# Antibody Fv substitutions against the molybdopterin synthase sulfur carrier subunit

The target is the molybdopterin synthase sulfur carrier subunit from Actinomycetota: MPRVHLMADHRRFTDGVATLEVEGATVGAVIDELERRYPGLGELLTHGASAGIDGVIHADPQYLAVGPDTDIWFVAPLSGG

The starting Fv, numbered sequentially along each chain, is: VH: QVQLVQSGAEVKKPGSSVKVSCKASGGIFRNDGISWVRQAPGQGLEWMGGIIIMFGKTNYAQKFQGRVTITADESTSTAYMELSSLRSEDTAVYYCARKNDFDDEDSQWVWGQGTTVTVSS VL: QSVLTQPPSVSEAPRQRVTISCSGSSSNIGLGYVNWYQQLPGKAPKLLIYYDDERASGVSDRFSGSKSGTSASLAISGLQSEDEADYYCAAYDFSLKAVVFGGGTQLTVL

Predicted starting complex, target first:
């Protein structure tokens, strides 16, 4: 399963869990599964989020293919300071 | 745990540039986001921009777009803010602030001590 | 002026309670989280409240945050002379794609 890395702003939905294994063949499918597990998280991830994969930032990442060894970093906008 | 130490005060002429450093200690630098905020004398806080270090992803306030460059050097755990084409209204205290974006152990937002930049002819 | 609106000053007697308002919009407070910062005279700002209502590490439970719609509030109970400071709200604005601050509120404890 792809490994998901969450920023501090996202971890409120997961009770502080920063790294998750999540089924999905695309970033969009992974987001949909995260929304199912943690209501509200997928919605947050689709608003203004980018995905880091192999050290590269992808804006609008939902159609990107991912494999079982892929690490996905969801990058939120910086907040407040 | 986390501390930010900024470079010393600077006096600059109009039209020049300034580069302020922000050295982090504690935590894992690449997991962090760094923001830059300034405060003119007697005024409030003004966000300039920031960086997500792991990916080098920068975001700048529209007011500073084209004049500000924010960078980070993982080898020295140091973030930088460079402001070009300085004017007298750029006289301010410049702060860096850090959030542990990918570290779940400490969600503290930490501020540097500030760097006074004076722009005068 | 400031994207987020705060009263320029508030005052209250020792041991009383004060609230500081922060008025924003649907593009910032209505969509995202509010942070509150304390700035003592001559010092760097210090985080008090994040995610609307979570206290930062080491912050007294006399400080609390709340949000309703597009407005946020910082409450300080049991006022002490060391609470005299400037207080700022901040939020991300999804339309401007920037962090926005309130203009700051000067608290005086009389």

Nothing here is measured in the lab: structures and outcomes alike are computed predictions.

## Heavy K99E + D101L

Heavy K99E + D101L, in CDR-H3, is predicted to bind better and becomes the best design so far. Heavy K99 forms a salt bridge with target D9; the glutamate instead hydrogen-bonds to the backbone of the target's tail, S79, G80 and G81. Heavy L101 keeps the aspartate's contacts with target M7 and A8, drops its bond to R11 and adds packing against L78. Either substitution could account for the gain.

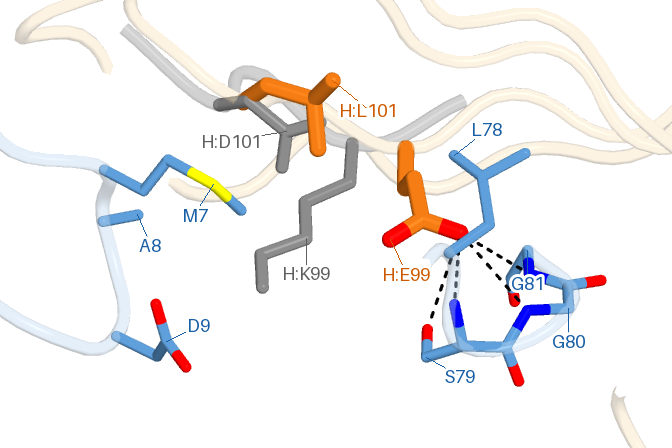
Heavy K99E + D101L, old side chains gray and new ones orange, with target M7 to D9 and L78 to G81 in blue. Only one of the repeated predictions is pictured each time, with dashes for its possible hydrogen bonds; a bond that most other predictions lack is treated as absent in the text.

## Heavy E99K + light Y33R + F94W

Heavy E99K + light Y33R + F94W is a predicted loss. The restored lysine pairs with target D9 again, but the glutamate's hydrogen bonds to the tail disappear, probably a poor trade. Light R33 loses the tyrosine's contact with target D9, and light 94 moves from target P77 to H47.

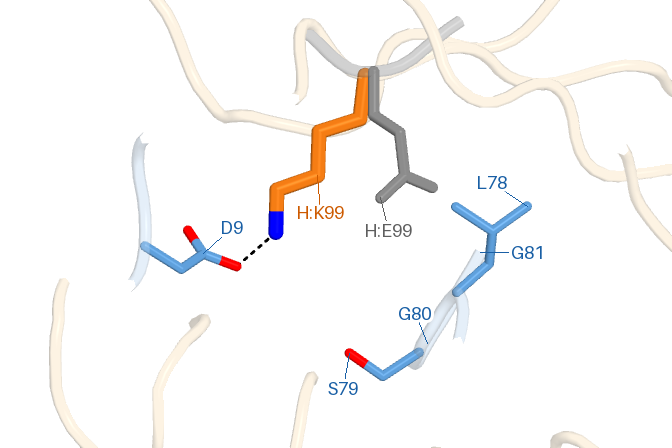
Heavy E99K with target D9 and L78 to G81.

## Heavy D104Y + light L96R

Heavy D104Y + light L96R is predicted to impair binding. In CDR-H3, a salt bridge to target R11 gives way to tyrosine packing against A8 and R11, while heavy S35, F55 and E99 each lose some packing. Light 96 has no stable contact either way, so the cause is hard to assign.

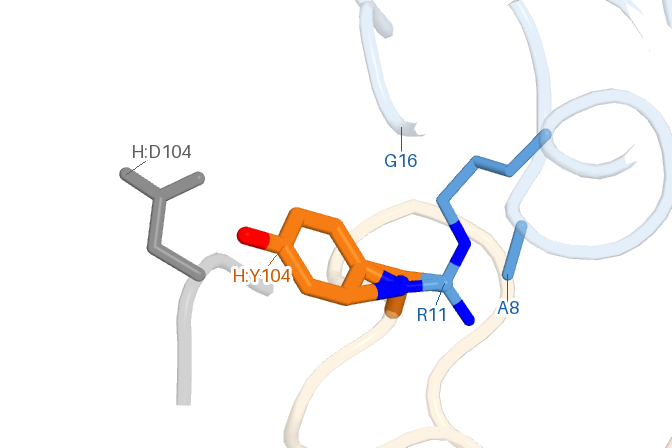
Heavy D104Y with target A8, R11 and G16, the old binder overlaid on the new pose.

## Heavy F55I + E99Y

With heavy F55I + E99Y, the Fv is predicted to bind far worse and cannot be placed reliably. Heavy F55, in CDR-H2, had covered target G52, G55, I57, W73 and V75. Removing that ring along with the glutamate that holds the tail plausibly undoes two anchors at once.

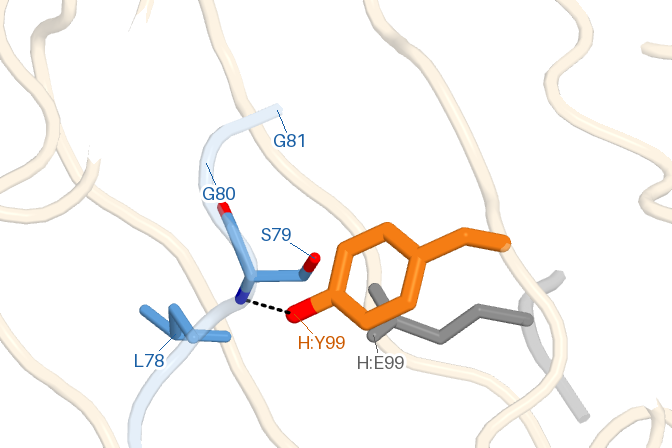
Heavy E99Y with target L78 to G81.

## Heavy N31F + light F94Y

Heavy N31F + light F94Y is predicted to be harmless, but offers no gain and is not kept. Heavy 31, in CDR-H1, makes no lasting contact as either residue. In CDR-L3, tyrosine rests against target P77 as phenylalanine does.

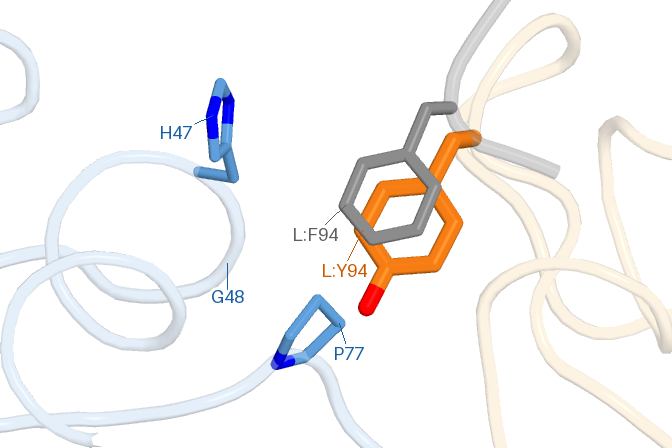
Light F94Y with target H47, G48 and P77.

## Heavy S35L + light L31Y + D53Y

Heavy S35L + light L31Y + D53Y is predicted to destabilize the complex. The small heavy S35 lies against target G80; leucine meets L78 instead, and heavy E99 loses its bond to target G81, which suggests crowding around the tail. Light D53Y removes a salt bridge to target R12. A new hydrogen bond from light Y31 to target H47 apparently fails to compensate.

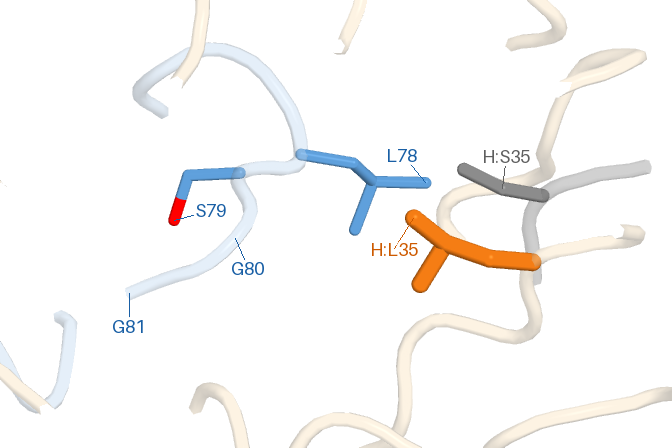
Heavy S35L with target L78 to G81.

## Heavy G50F + E99S + D104L

A large predicted loss follows heavy G50F + E99S + D104L. Serine seems too short to hold the tail, phenylalanine adds bulk against target P77, and leucine replaces the salt bridge to target R11 with packing. The pose shifts too, so individual effects cannot be separated.

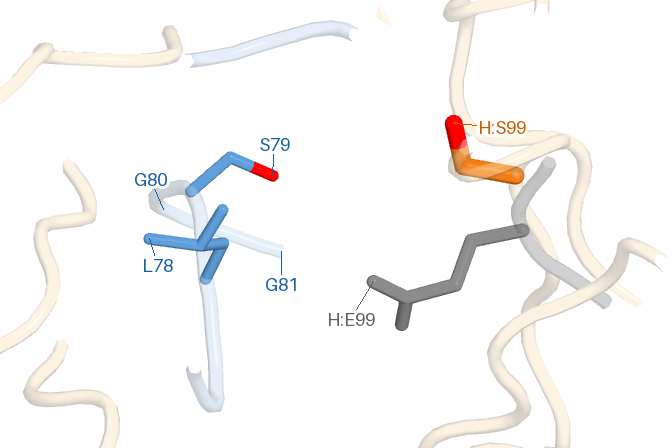
Heavy E99S with target L78 to G81.

## Heavy F55L + D103Y

Heavy F55L + D103Y is predicted to be very harmful. Leucine still reaches target I57 and V75 but loses G52, G55 and W73, and neighbouring heavy M54 and K57 lose contacts too. This patch seems to need a broad, flat ring. In CDR-H3, though, tyrosine also forfeits a backbone hydrogen bond to target R11.

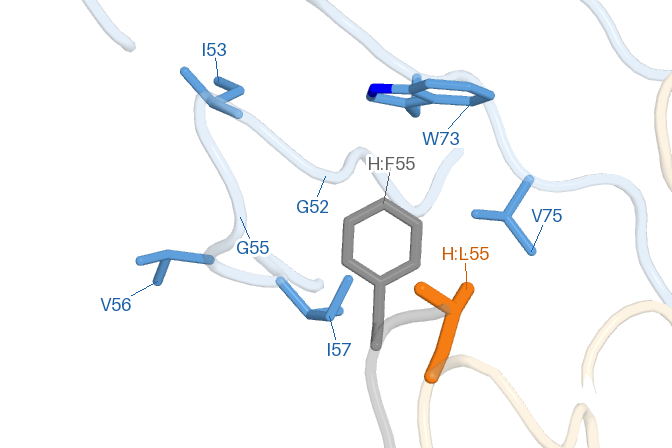
Heavy F55L with target G52, G55, I57, W73 and V75.

## Light Y33W + N35G + E54V

Light Y33W + N35G + E54V is predicted to bind worse. In CDR-L1, glycine removes the asparagine's hydrogen bond to target S79, while tryptophan spreads from target D9 onto R12 and G81. Heavy E99 loses part of its grip on the tail and sits near target D9, where like charges may repel. Light 54 only grazes target R12 either way.

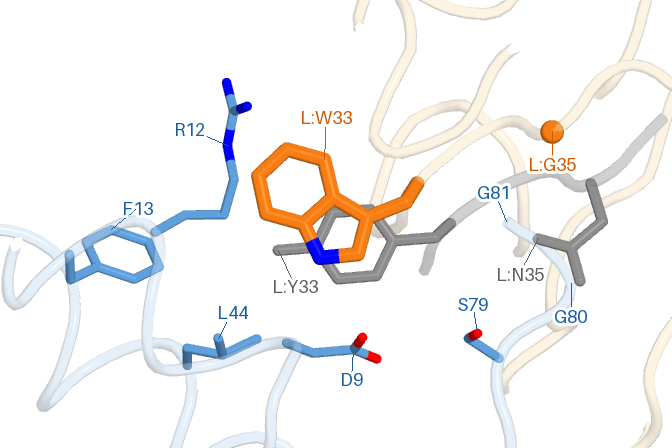
Light Y33W + N35G with target D9, R12 and S79 to G81.

## Heavy L101A + F102E + light V99T

Heavy L101A + F102E + light V99T is predicted to impair binding severely, leaving no trustworthy pose. The two heavy residues had together covered target M7, W73, V75 and L78, and light V99 had touched the tail. Shrinking one hydrophobic side chain and charging another probably suits this nonpolar surface badly.

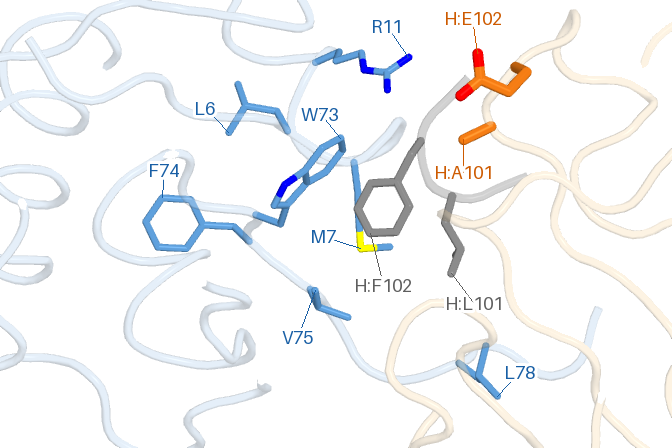
Heavy L101A + F102E overlaid on the earlier pose, with target M7, W73, V75 and L78.

## Heavy F55V + F102P + light Y92L

For heavy F55V + F102P + light Y92L, the predicted loss is large, and the pose is too uncertain to interpret. Both phenylalanines had packed against target W73 and V75, and light Y92, in CDR-L3, against target P77. Lost aromatic packing is the likely cause, though proline could also distort CDR-H3.

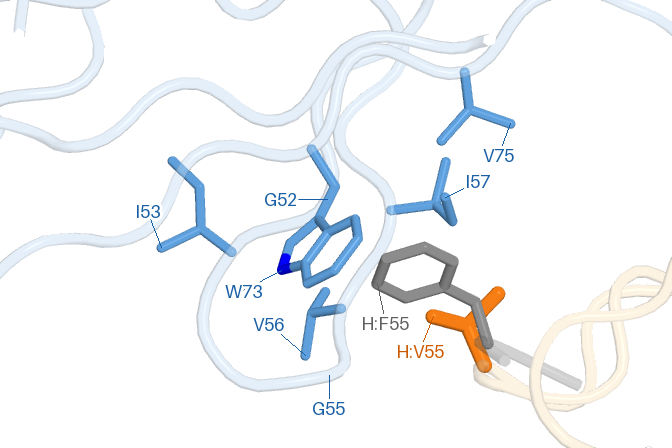
Heavy F55V overlaid on the earlier pose, with target G52, G55, I57, W73 and V75.

## Heavy K57D + L101I + light E54Q

Heavy K57D + L101I + light E54Q leaves predicted binding about the same and is set aside. Heavy 57 touches target I57 with either charge. Heavy I101 keeps target M7 while losing L78 and the backbone bond to A8, suggesting that those two are dispensable here. Light Q54 gives up only a glancing contact with target R12.

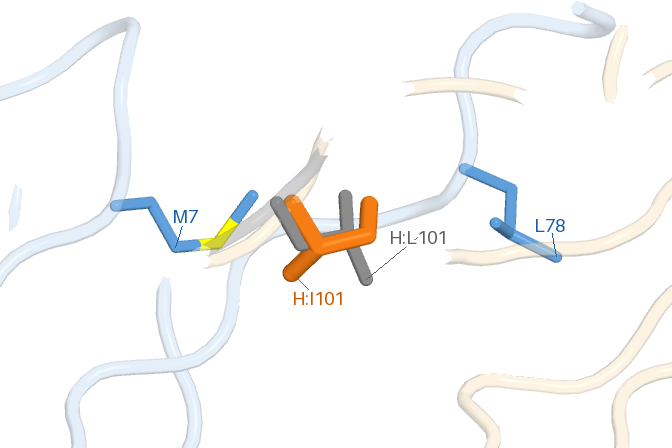
Heavy L101I with target M7 and L78.

## Light Y51Q + F94Y

Light Y51Q + F94Y is predicted to be roughly neutral and is not carried forward. In CDR-L2, glutamine loses the ring's contacts with target D9 but hydrogen-bonds to A8 and R12, perhaps an even exchange on this polar helix. Light Y94 only brushes target H47 and P77.

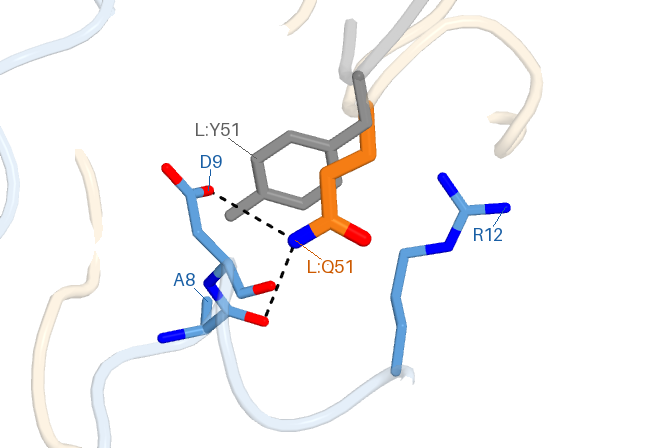
Light Y51Q with target A8, D9 and R12.

## Light Y33R + A56P + F94Y

Light Y33R + A56P + F94Y is predicted to improve binding and becomes the best design so far. Where tyrosine simply packs against target D9, light R33 adds a salt bridge, despite lying near target R12. Light Y94 adds target G48 to its P77 contact, and light P56 has no stable contact. The salt bridge is a plausible cause. In the earlier Y33R variant it is absent, perhaps because heavy K99 occupies target D9.

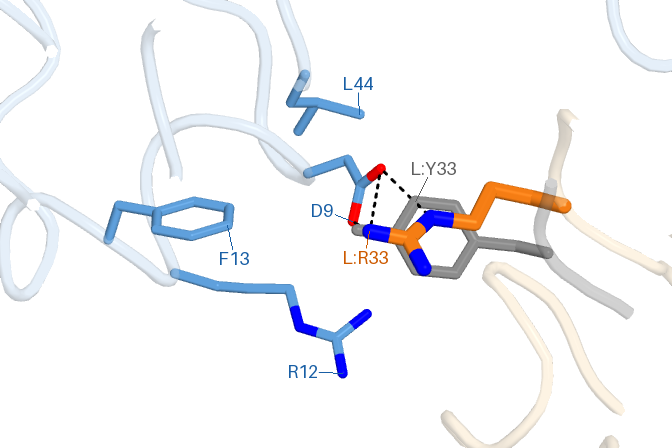
Light Y33R with target D9, R12, F13 and L44.

## Heavy N31F + N100D + D104Y

Heavy N31F + N100D + D104Y is a predicted gain and is kept. Heavy F31 now reaches target W73, and heavy F102 extends onto target L6 and F74, although heavy Y104 gives up the salt bridge to target R11. N31F appeared earlier in a neutral variant and D104Y in a losing one, so context seems to matter. Heavy D100 might reshape CDR-H3, but it makes no steady target contact to explain a role.

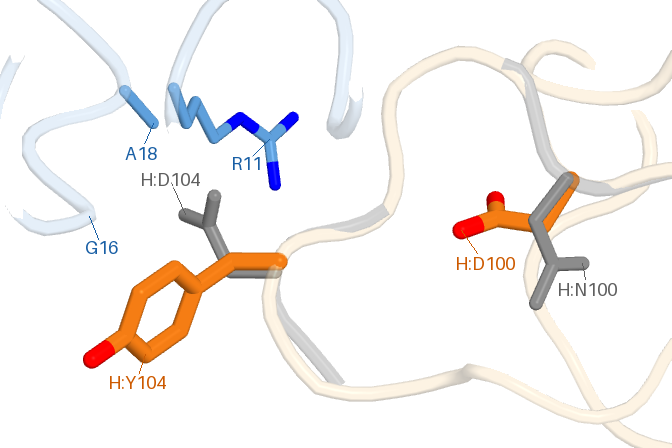
Heavy D104Y + N100D with target R11, G16 and A18.

## What the target wants

The best design overall carries heavy N31F + K99E + N100D + D101L + D104Y and light Y33R + A56P + F94Y. It is predicted to bind far better than the start, with a confidently modelled interface.

Its sequence is: VH: QVQLVQSGAEVKKPGSSVKVSCKASGGIFRFDGISWVRQAPGQGLEWMGGIIIMFGKTNYAQKFQGRVTITADESTSTAYMELSSLRSEDTAVYYCAREDLFDYEDSQWVWGQGTTVTVSS VL: QSVLTQPPSVSEAPRQRVTISCSGSSSNIGLGRVNWYQQLPGKAPKLLIYYDDERPSGVSDRFSGSKSGTSASLAISGLQSEDEADYYCAAYDYSLKAVVFGGGTQLTVL

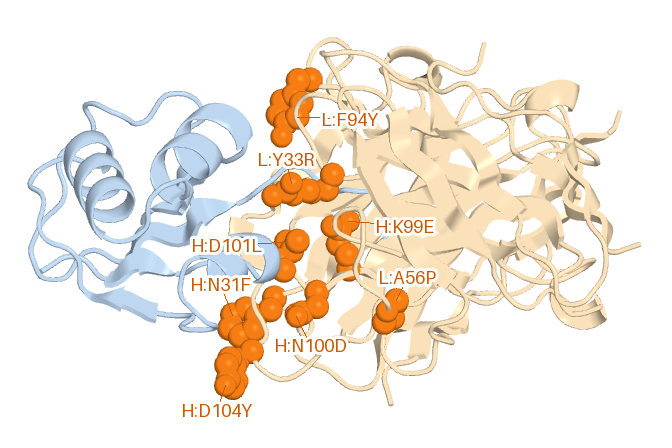
The final complex, target pale blue and binder pale orange, with substituted side chains as orange spheres.

The predictions favor phenylalanines at heavy 55 and 102 on the nonpolar surface around target W73, with leucine or isoleucine at heavy 101 against target M7. For the target's tail, whose glycines offer mainly backbone, they favor hydrogen-bonding partners at heavy E99, light N35 and light Y37, with a small residue at heavy 35. Aromatic rings at light 92 and 94 suit target P77. Complementary charges suit the helix, with light R33 facing target D9 and light D53 facing target R12.

The predictions argue against shrinking the central rings, putting charge on the nonpolar patch, replacing heavy E99 or crowding the tail. Every variant combines substitutions, so each of these preferences remains an inference.